# A nanobody against a Butyrivibrio Knr4/Smi1-like protein

The starting design is a nanobody of 122 residues, directed at a Knr4/Smi1-like domain-containing protein from Butyrivibrio. All structures and binding outcomes described here come from computational prediction rather than measurement.

Target: MLISKFCKENFNVSLGELENKIGCALPSEYARFLEKYNGGFTPKTKWTGKNKSDIRGFLGIGISDDYWNLEEEIKYEKSNDLFRNSFLPIAKNSFGDLFCINVDDGEIWFAYHDNDKRIKIADGFAEFIAKCKSESIGHIRTIEERKQGMIDAGVWHLFSEDMVEDWQKEIDRYSNMTQEEVTF

Starting nanobody, numbered sequentially along the chain: EVQLQASGGGFVQPGGSLRLSCAASGSLFGIDAIGWFRQAPGKEREFVSAISLEFDDLSYYADSVKGRFTISRDNSKNTVYLQMNSLRAEDTATYYCAPYGSYPGRDRSGYWGQGTQVTVSS

Predicted structure:
Amino acid sequence: MLISKFCKENFNVSLGELENKIGCALPSEYARFLEKYNGGFTPKTKWTGKNKSDIRGFLGIGISDDYWNLEEEIKYEKSNDLFRNSFLPIAKNSFGDLFCINVDDGEIWFAYHDNDKRIKIADGFAEFIAKCKSESIGHIRTIEERKQGMIDAGVWHLFSEDMVEDWQKEIDRYSNMTQEEVTF
Amino acid sequence: EVQLQASGGGFVQPGGSLRLSCAASGSLFGIDAIGWFRQAPGKEREFVSAISLEFDDLSYYADSVKGRFTISRDNSKNTVYLQMNSLRAEDTATYYCAPYGSYPGRDRSGYWGQGTQVTVSS
């Protein structure tokens, strides 16, 4: 699996504070992953095991974007209910569904965002990561390719210059992603 | 932000079919999926279907439409489709397409456009 860390210059990740908040030690494989990477984006990444899904990223400690912040995630009603039942959210797919680790036994579970259904998908974190398949980001569409995309879709009349600024931010974001092989 | 425009609605008899289109006209960066939603008069907007923008074989459906509706996309045209088969009177609504998934939990109502009307009536 390939990951792009949220911050290249992370400070020391304090697992002790997180473990105090959750009331138990993290499963050792996940703890090592969290210390080494502190979450990150996983573009073009697919879980290939039971209950197939994409993965967009892993939650981290103290991440400025609340959506990817592990401590903020467990405050939401659904994630808080999971957390109180030993299911710690660790990753999200493109639909907002949660990958969780059972902190008692290290099992990996999938939780739907829009219902109460939960599915065990892996026996542990190492198996979970090993069955994630990533592709390189590849070609990032240029401003001109994006304009041509609007022309081809018949919606050029909706174009405005503020779209170019948003497109440039996207190009810069993907250009700055450094995908690295996950080892822990 | 991305602008999404739904089209392809119309009048159809029960048991008929329609194909809706959702054209994207902006940046799709940070948007993991495109969703279809619908709103009938006097009801709240409800989820219908979603498709991953990175993996065409990853789709999700509301229970009320499973087996009748199929979501797909055409990357060359930057368009998402909703094929609606075996239509019922209860499918009558305005259909919207919008960003779905890991997009920050912001109010997305401004990105939904005007929608497209689907009317199922004898």

The nanobody's A33, A50 and Y100 gather around F95, on a target loop. CDR1 lies against a helix bearing target D166 and E170, CDR2 forms salt bridges with target K46 and R56, and CDR3 reaches target Y67 and H113. Each mutant is made from, and compared with, the best design so far, called the baseline. Edits always refer to the nanobody.

## The CDR2 and CDR3 contacts

With L58->S in CDR2, predicted affinity is lower. The leucine lies against target D54, whereas the serine mutant cannot be placed reliably. Serine offers much less nonpolar surface, which may leave this edge of the interface underpacked.

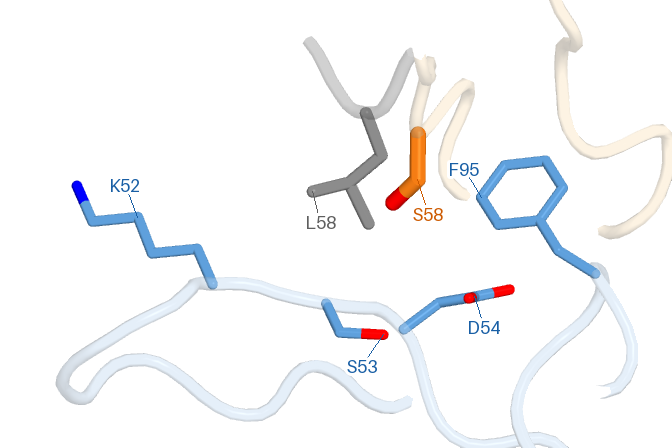
L58->S beside target K52, S53, D54 and F95, with the old side chain gray, the new one orange and target residues blue. Each close-up shows one of several predicted models, with close polar atoms joined by dashes; the discussion ignores those that don't recur across predictions.

The CDR3 edit D107->K improves the modelled interface and enters the baseline. Neither side chain touches the target consistently, so contacts do not explain the gain. Reversing the charge might alter the loop's shape or its long-range electrostatics.

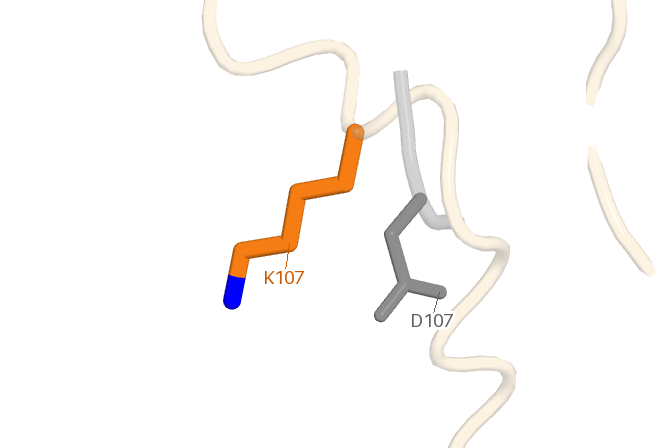
D107->K, with the old binder laid onto the new pose and no target residue close enough to draw.

For G101->N/R108->Y, both in CDR3, predicted affinity is far lower, and the pose becomes uncertain. G101 only grazes target Y67, while R108 pairs with target E73 and rests on Y76, despite the like charge of K92 nearby. Losing either the salt bridge or glycine's backbone freedom could be responsible.

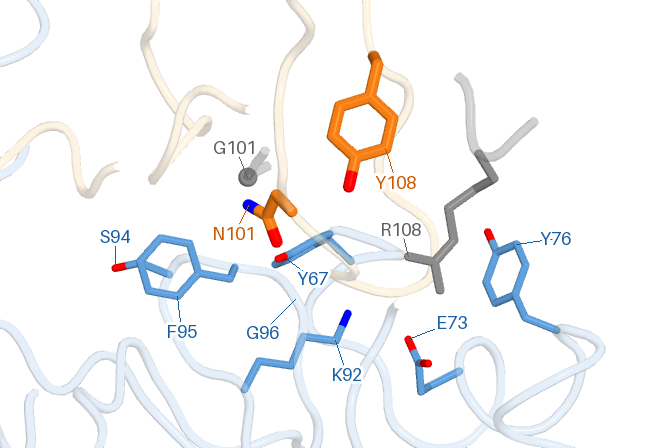
G101->N/R108->Y laid onto the earlier pose, near target Y67, E73, Y76, K92 and F95.

The modelled interface deteriorates sharply with L58->P/R106->M, leaving no dependable pose. In the baseline, L58 covers target D54 and F95, and R106 of CDR3 leans on target Y67. Proline constrains the backbone and methionine removes a charge, but their effects cannot be separated.

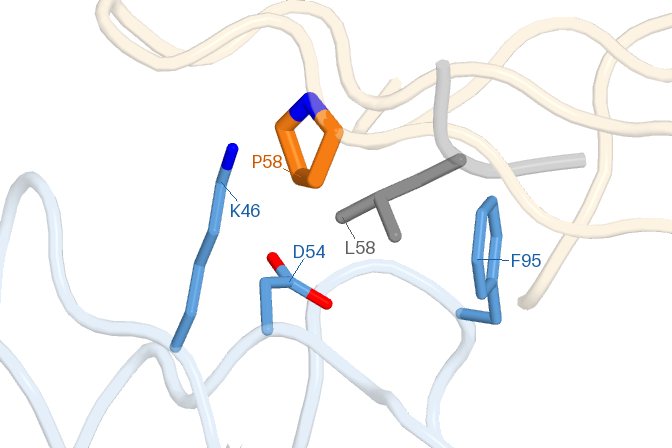
L58->P beside target K46, D54 and F95.

## CDR1 and the target's charged residues

S27->P gives much lower predicted affinity. The serine sits against target D166 and hydrogen-bonds to it; with proline, the complex is not confidently modelled. Proline has neither a hydroxyl nor a backbone NH, so it probably forfeits this bond and may also distort CDR1.

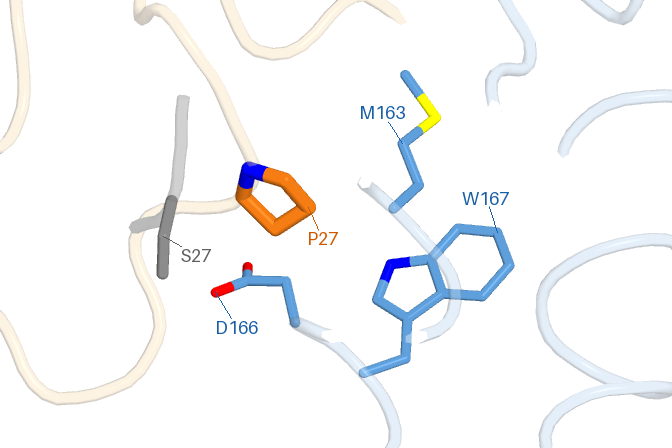
S27->P laid onto the earlier pose, near target M163, D166 and W167.

Predicted affinity is higher with D32->N, which is carried forward. The aspartate touches target S94 and forms a salt bridge with R56, but the neutral asparagine merely brushes both. The pose shifts: framework Y60 gains hydrogen bonds to target N93 and D97, and framework S76 meets target M150. Meanwhile, A33 leaves target S94, and S102 stops packing on target Y67. Giving up the salt bridge may let the nanobody settle into a better overall fit.

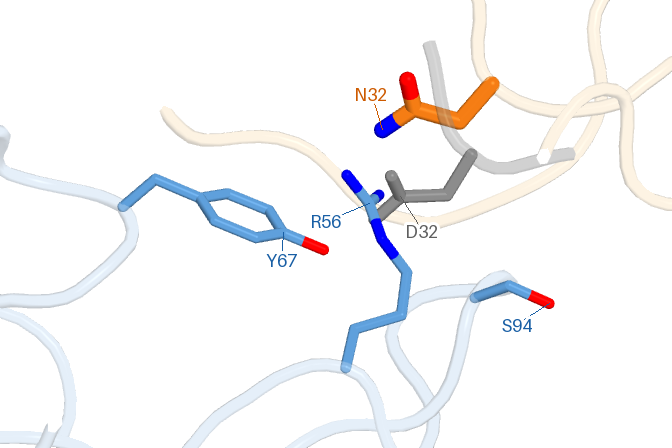
D32->N near target R56, Y67 and S94.

## CDR2 along the target's loops

F55->S improves the modelled interface and joins the baseline. The phenylalanine lies against target K44 and Y174, whereas the serine rests against target D54. A small polar group plausibly suits this acidic neighbor better than an aromatic ring does.

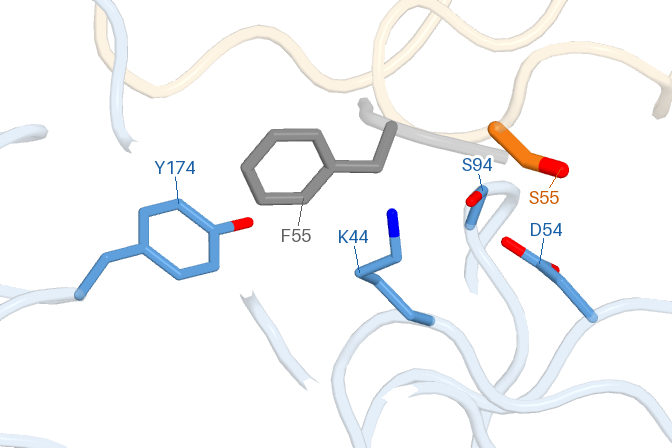
F55->S among target K44, D54, S94 and Y174.

With L58->V, the modelled interface deteriorates. Valine keeps leucine's contact with target F95 and also touches D54, so the contacts alone do not account for the loss. Taken with the serine and proline mutants, the result suggests that leucine's length and shape matter here.

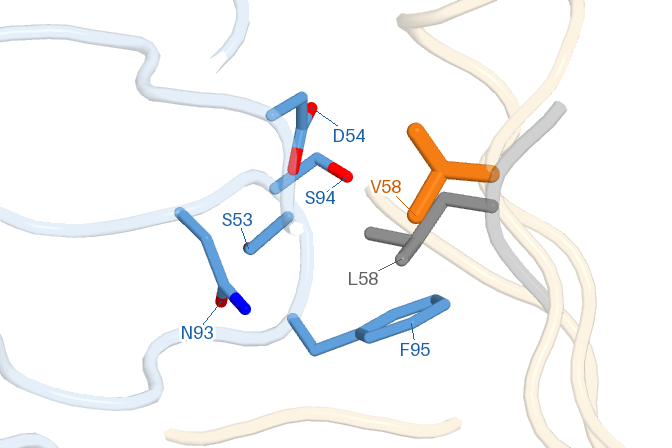
L58->V near target S53, D54, N93, S94 and F95.

The mutant S52->N/Y103->W has lower predicted affinity. In CDR2, asparagine preserves serine's hydrogen bond to target S94 and its packing on F95, and adds a bond to target D54. In CDR3, tryptophan only skims target Y67, where tyrosine packs against it. Elsewhere, the nanobody's E54 pairs with target R173 and its D57 packs on target K46, but its S55 leaves target D54 and its K77 nears the like-charged target R141. The new polar contacts apparently fail to offset the costs, though neither edit can be blamed alone.

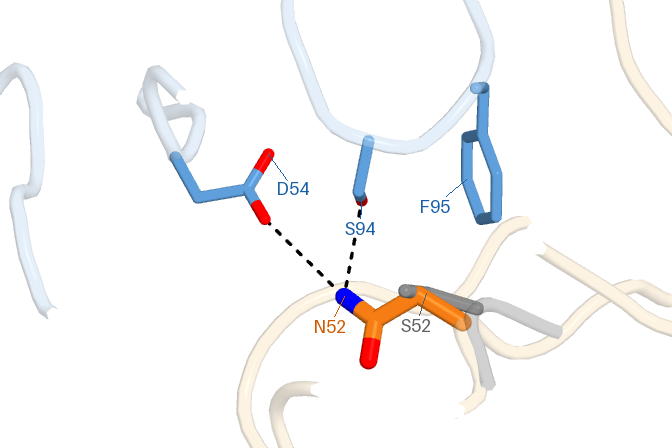
S52->N beside target D54, S94 and F95.

## CDR3 and the acidic helix

P104->V/G105->S raises predicted affinity, and both edits pass into the baseline. The proline's contact with target Y67 disappears, and neither new side chain engages the target steadily, just as the glycine does not. However, R106 gains a salt bridge with target E77. The pair may reshape CDR3 so that this arginine is better presented to the helix.

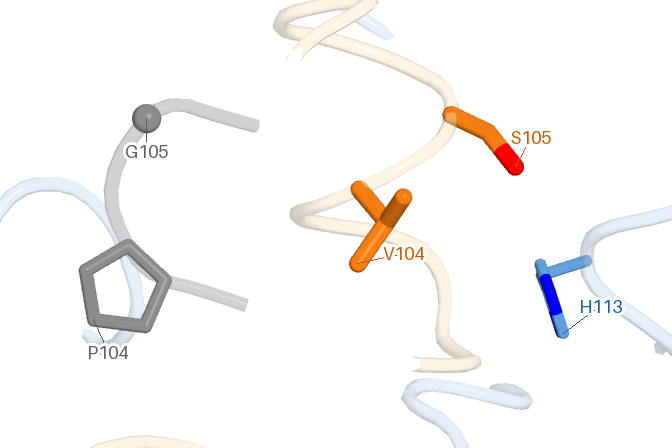
P104->V/G105->S near target H113, with the old binder laid onto the new pose.

Under S55->P/R106->N, the modelled interface deteriorates. Baseline R106 bridges target E73 and E77 and lies on Y76, while S55 touches target D54; neither replacement holds a lasting contact. The nanobody's D56 and L58 pick up packing on target K46 and D54, respectively, but its D57 loses the salt bridge to K46, and its K77 approaches target R141. The lost charge pairs are a likely cost, although proline may also strain CDR2.

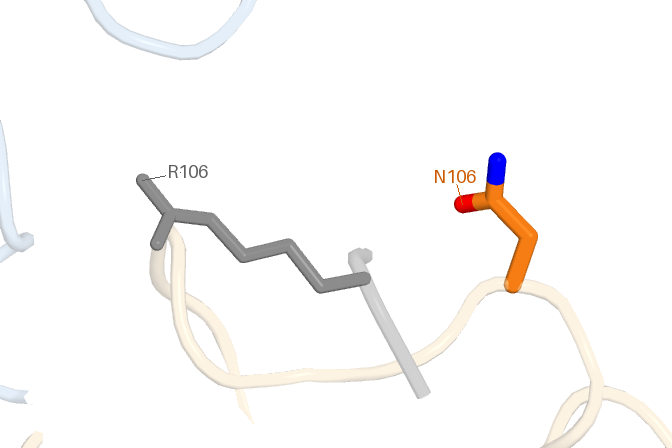
R106->N, with the old binder laid onto the new pose and no target residue close enough to draw.

## Around target F95 and its flanks

Predicted affinity is far lower for A33->I/I51->V, and no trustworthy pose emerges. A33 of CDR1 sits directly against target F95, which I51 of CDR2 scarcely reaches. Isoleucine at 33 could crowd the ring, though the shorter valine might also disturb the nanobody's own packing.

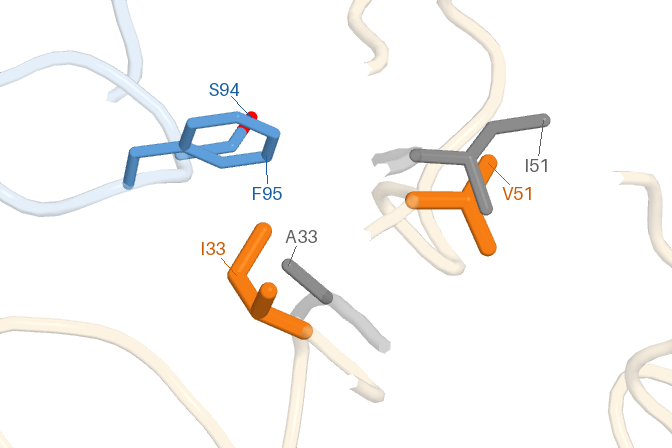
A33->I/I51->V near target S94 and F95.

S52->I makes the modelled interface deteriorate severely. Serine hydrogen-bonds to target S94 while fitting against F95, and the isoleucine mutant finds no convincing placement. Its branched hydrocarbon cannot make that bond and probably needs more room than the site allows.

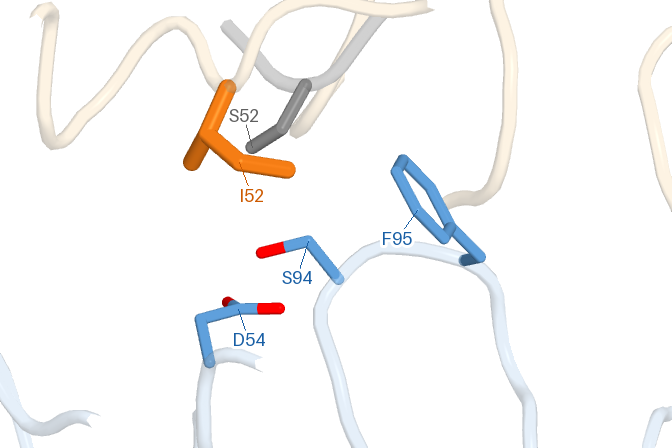
S52->I beside target D54, S94 and F95.

For F29->K/S55->K, predicted affinity is lower. F29 of CDR1 spreads over target D166, K169 and E170; lysine loses that packing and puts a positive charge near K169. At position 55, lysine leaves target D54 and just grazes H139. The nanobody's D56 gains contacts with target K44 and the T45 backbone, and its L58 meets target D54, but its D57 loses the salt bridge to target K46. Either edit could contribute, and the helix seems to offer a better surface for a ring than for a charge.

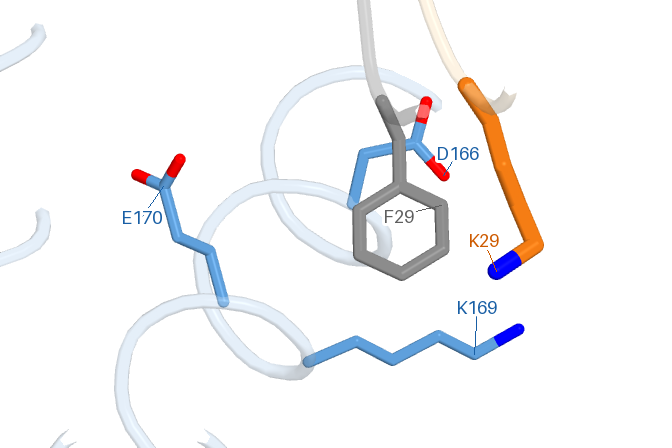
F29->K against target D166, K169 and E170.

S105->T in CDR3 leaves the modelled interface essentially unchanged, and the baseline keeps serine. Serine has no persistent target contact and threonine only brushes target H113, so the extra methyl group appears to matter little.

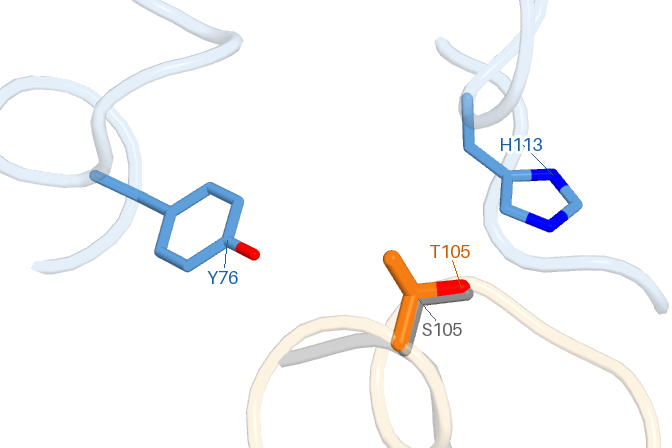
S105->T near target Y76 and H113.

With S52->F, predicted affinity is much lower and the pose is unresolved. The ring replaces the hydroxyl that bonds to target S94 and adds bulk beside F95. Together with the isoleucine and asparagine mutants, this suggests a tight site suited to a small polar residue.

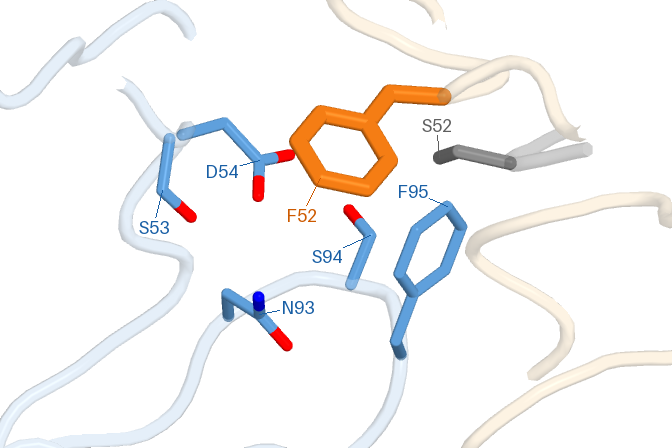
S52->F among target S53, D54, N93, S94 and F95.

## What the target wants from a binder

The best design carries D32->N/F55->S/P104->V/G105->S/D107->K. Its predicted affinity is far higher than that of the starting design, and its interface is modelled with confidence.

Final sequence: EVQLQASGGGFVQPGGSLRLSCAASGSLFGINAIGWFRQAPGKEREFVSAISLESDDLSYYADSVKGRFTISRDNSKNTVYLQMNSLRAEDTATYYCAPYGSYVSRKRSGYWGQGTQVTVSS

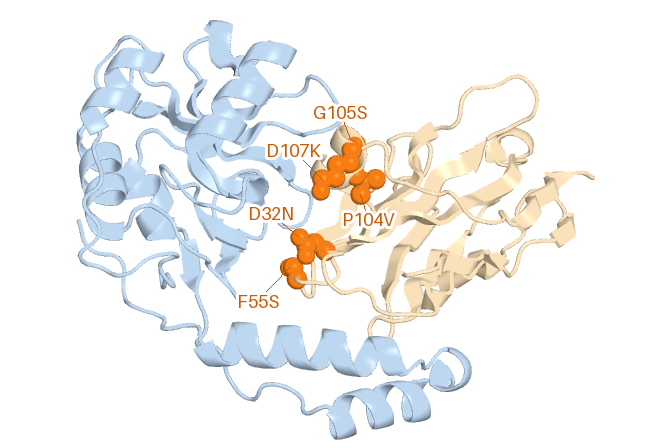
The final complex, with the target pale blue, the binder pale orange and side chains that differ from the start shown as orange spheres.

The predictions favor a close fit around target F95, supplied by the nanobody's small A33, A50 and S52 and its larger L58, Y60 and Y100. Hydrogen bonds accompany this packing: from S52 to target S94, from Y60 to target N93 and D97, from Y100 to target D114, and between the backbones of S102 and target F95.

On the flanks, the favored design places a hydrogen-bonding serine at 27 against target D166, an aromatic ring at 29 across the same helix, and tyrosine at 103 on target Y67. Arginine at 106 meets target E73 and E77, while the nanobody's acidic E54 and D57 pair with target R56 and K46. The models also prefer neutral asparagine at 32, small polar serine at 55 and lysine at 107, along with the paired changes at 104 and 105.

The predictions argue against bulky hydrophobic residues at 52, shorter substitutes for L58 and proline at 27. Less certainly, because these edits come in pairs, they discourage enlarging A33, putting lysine at 29 and removing the charge of R106.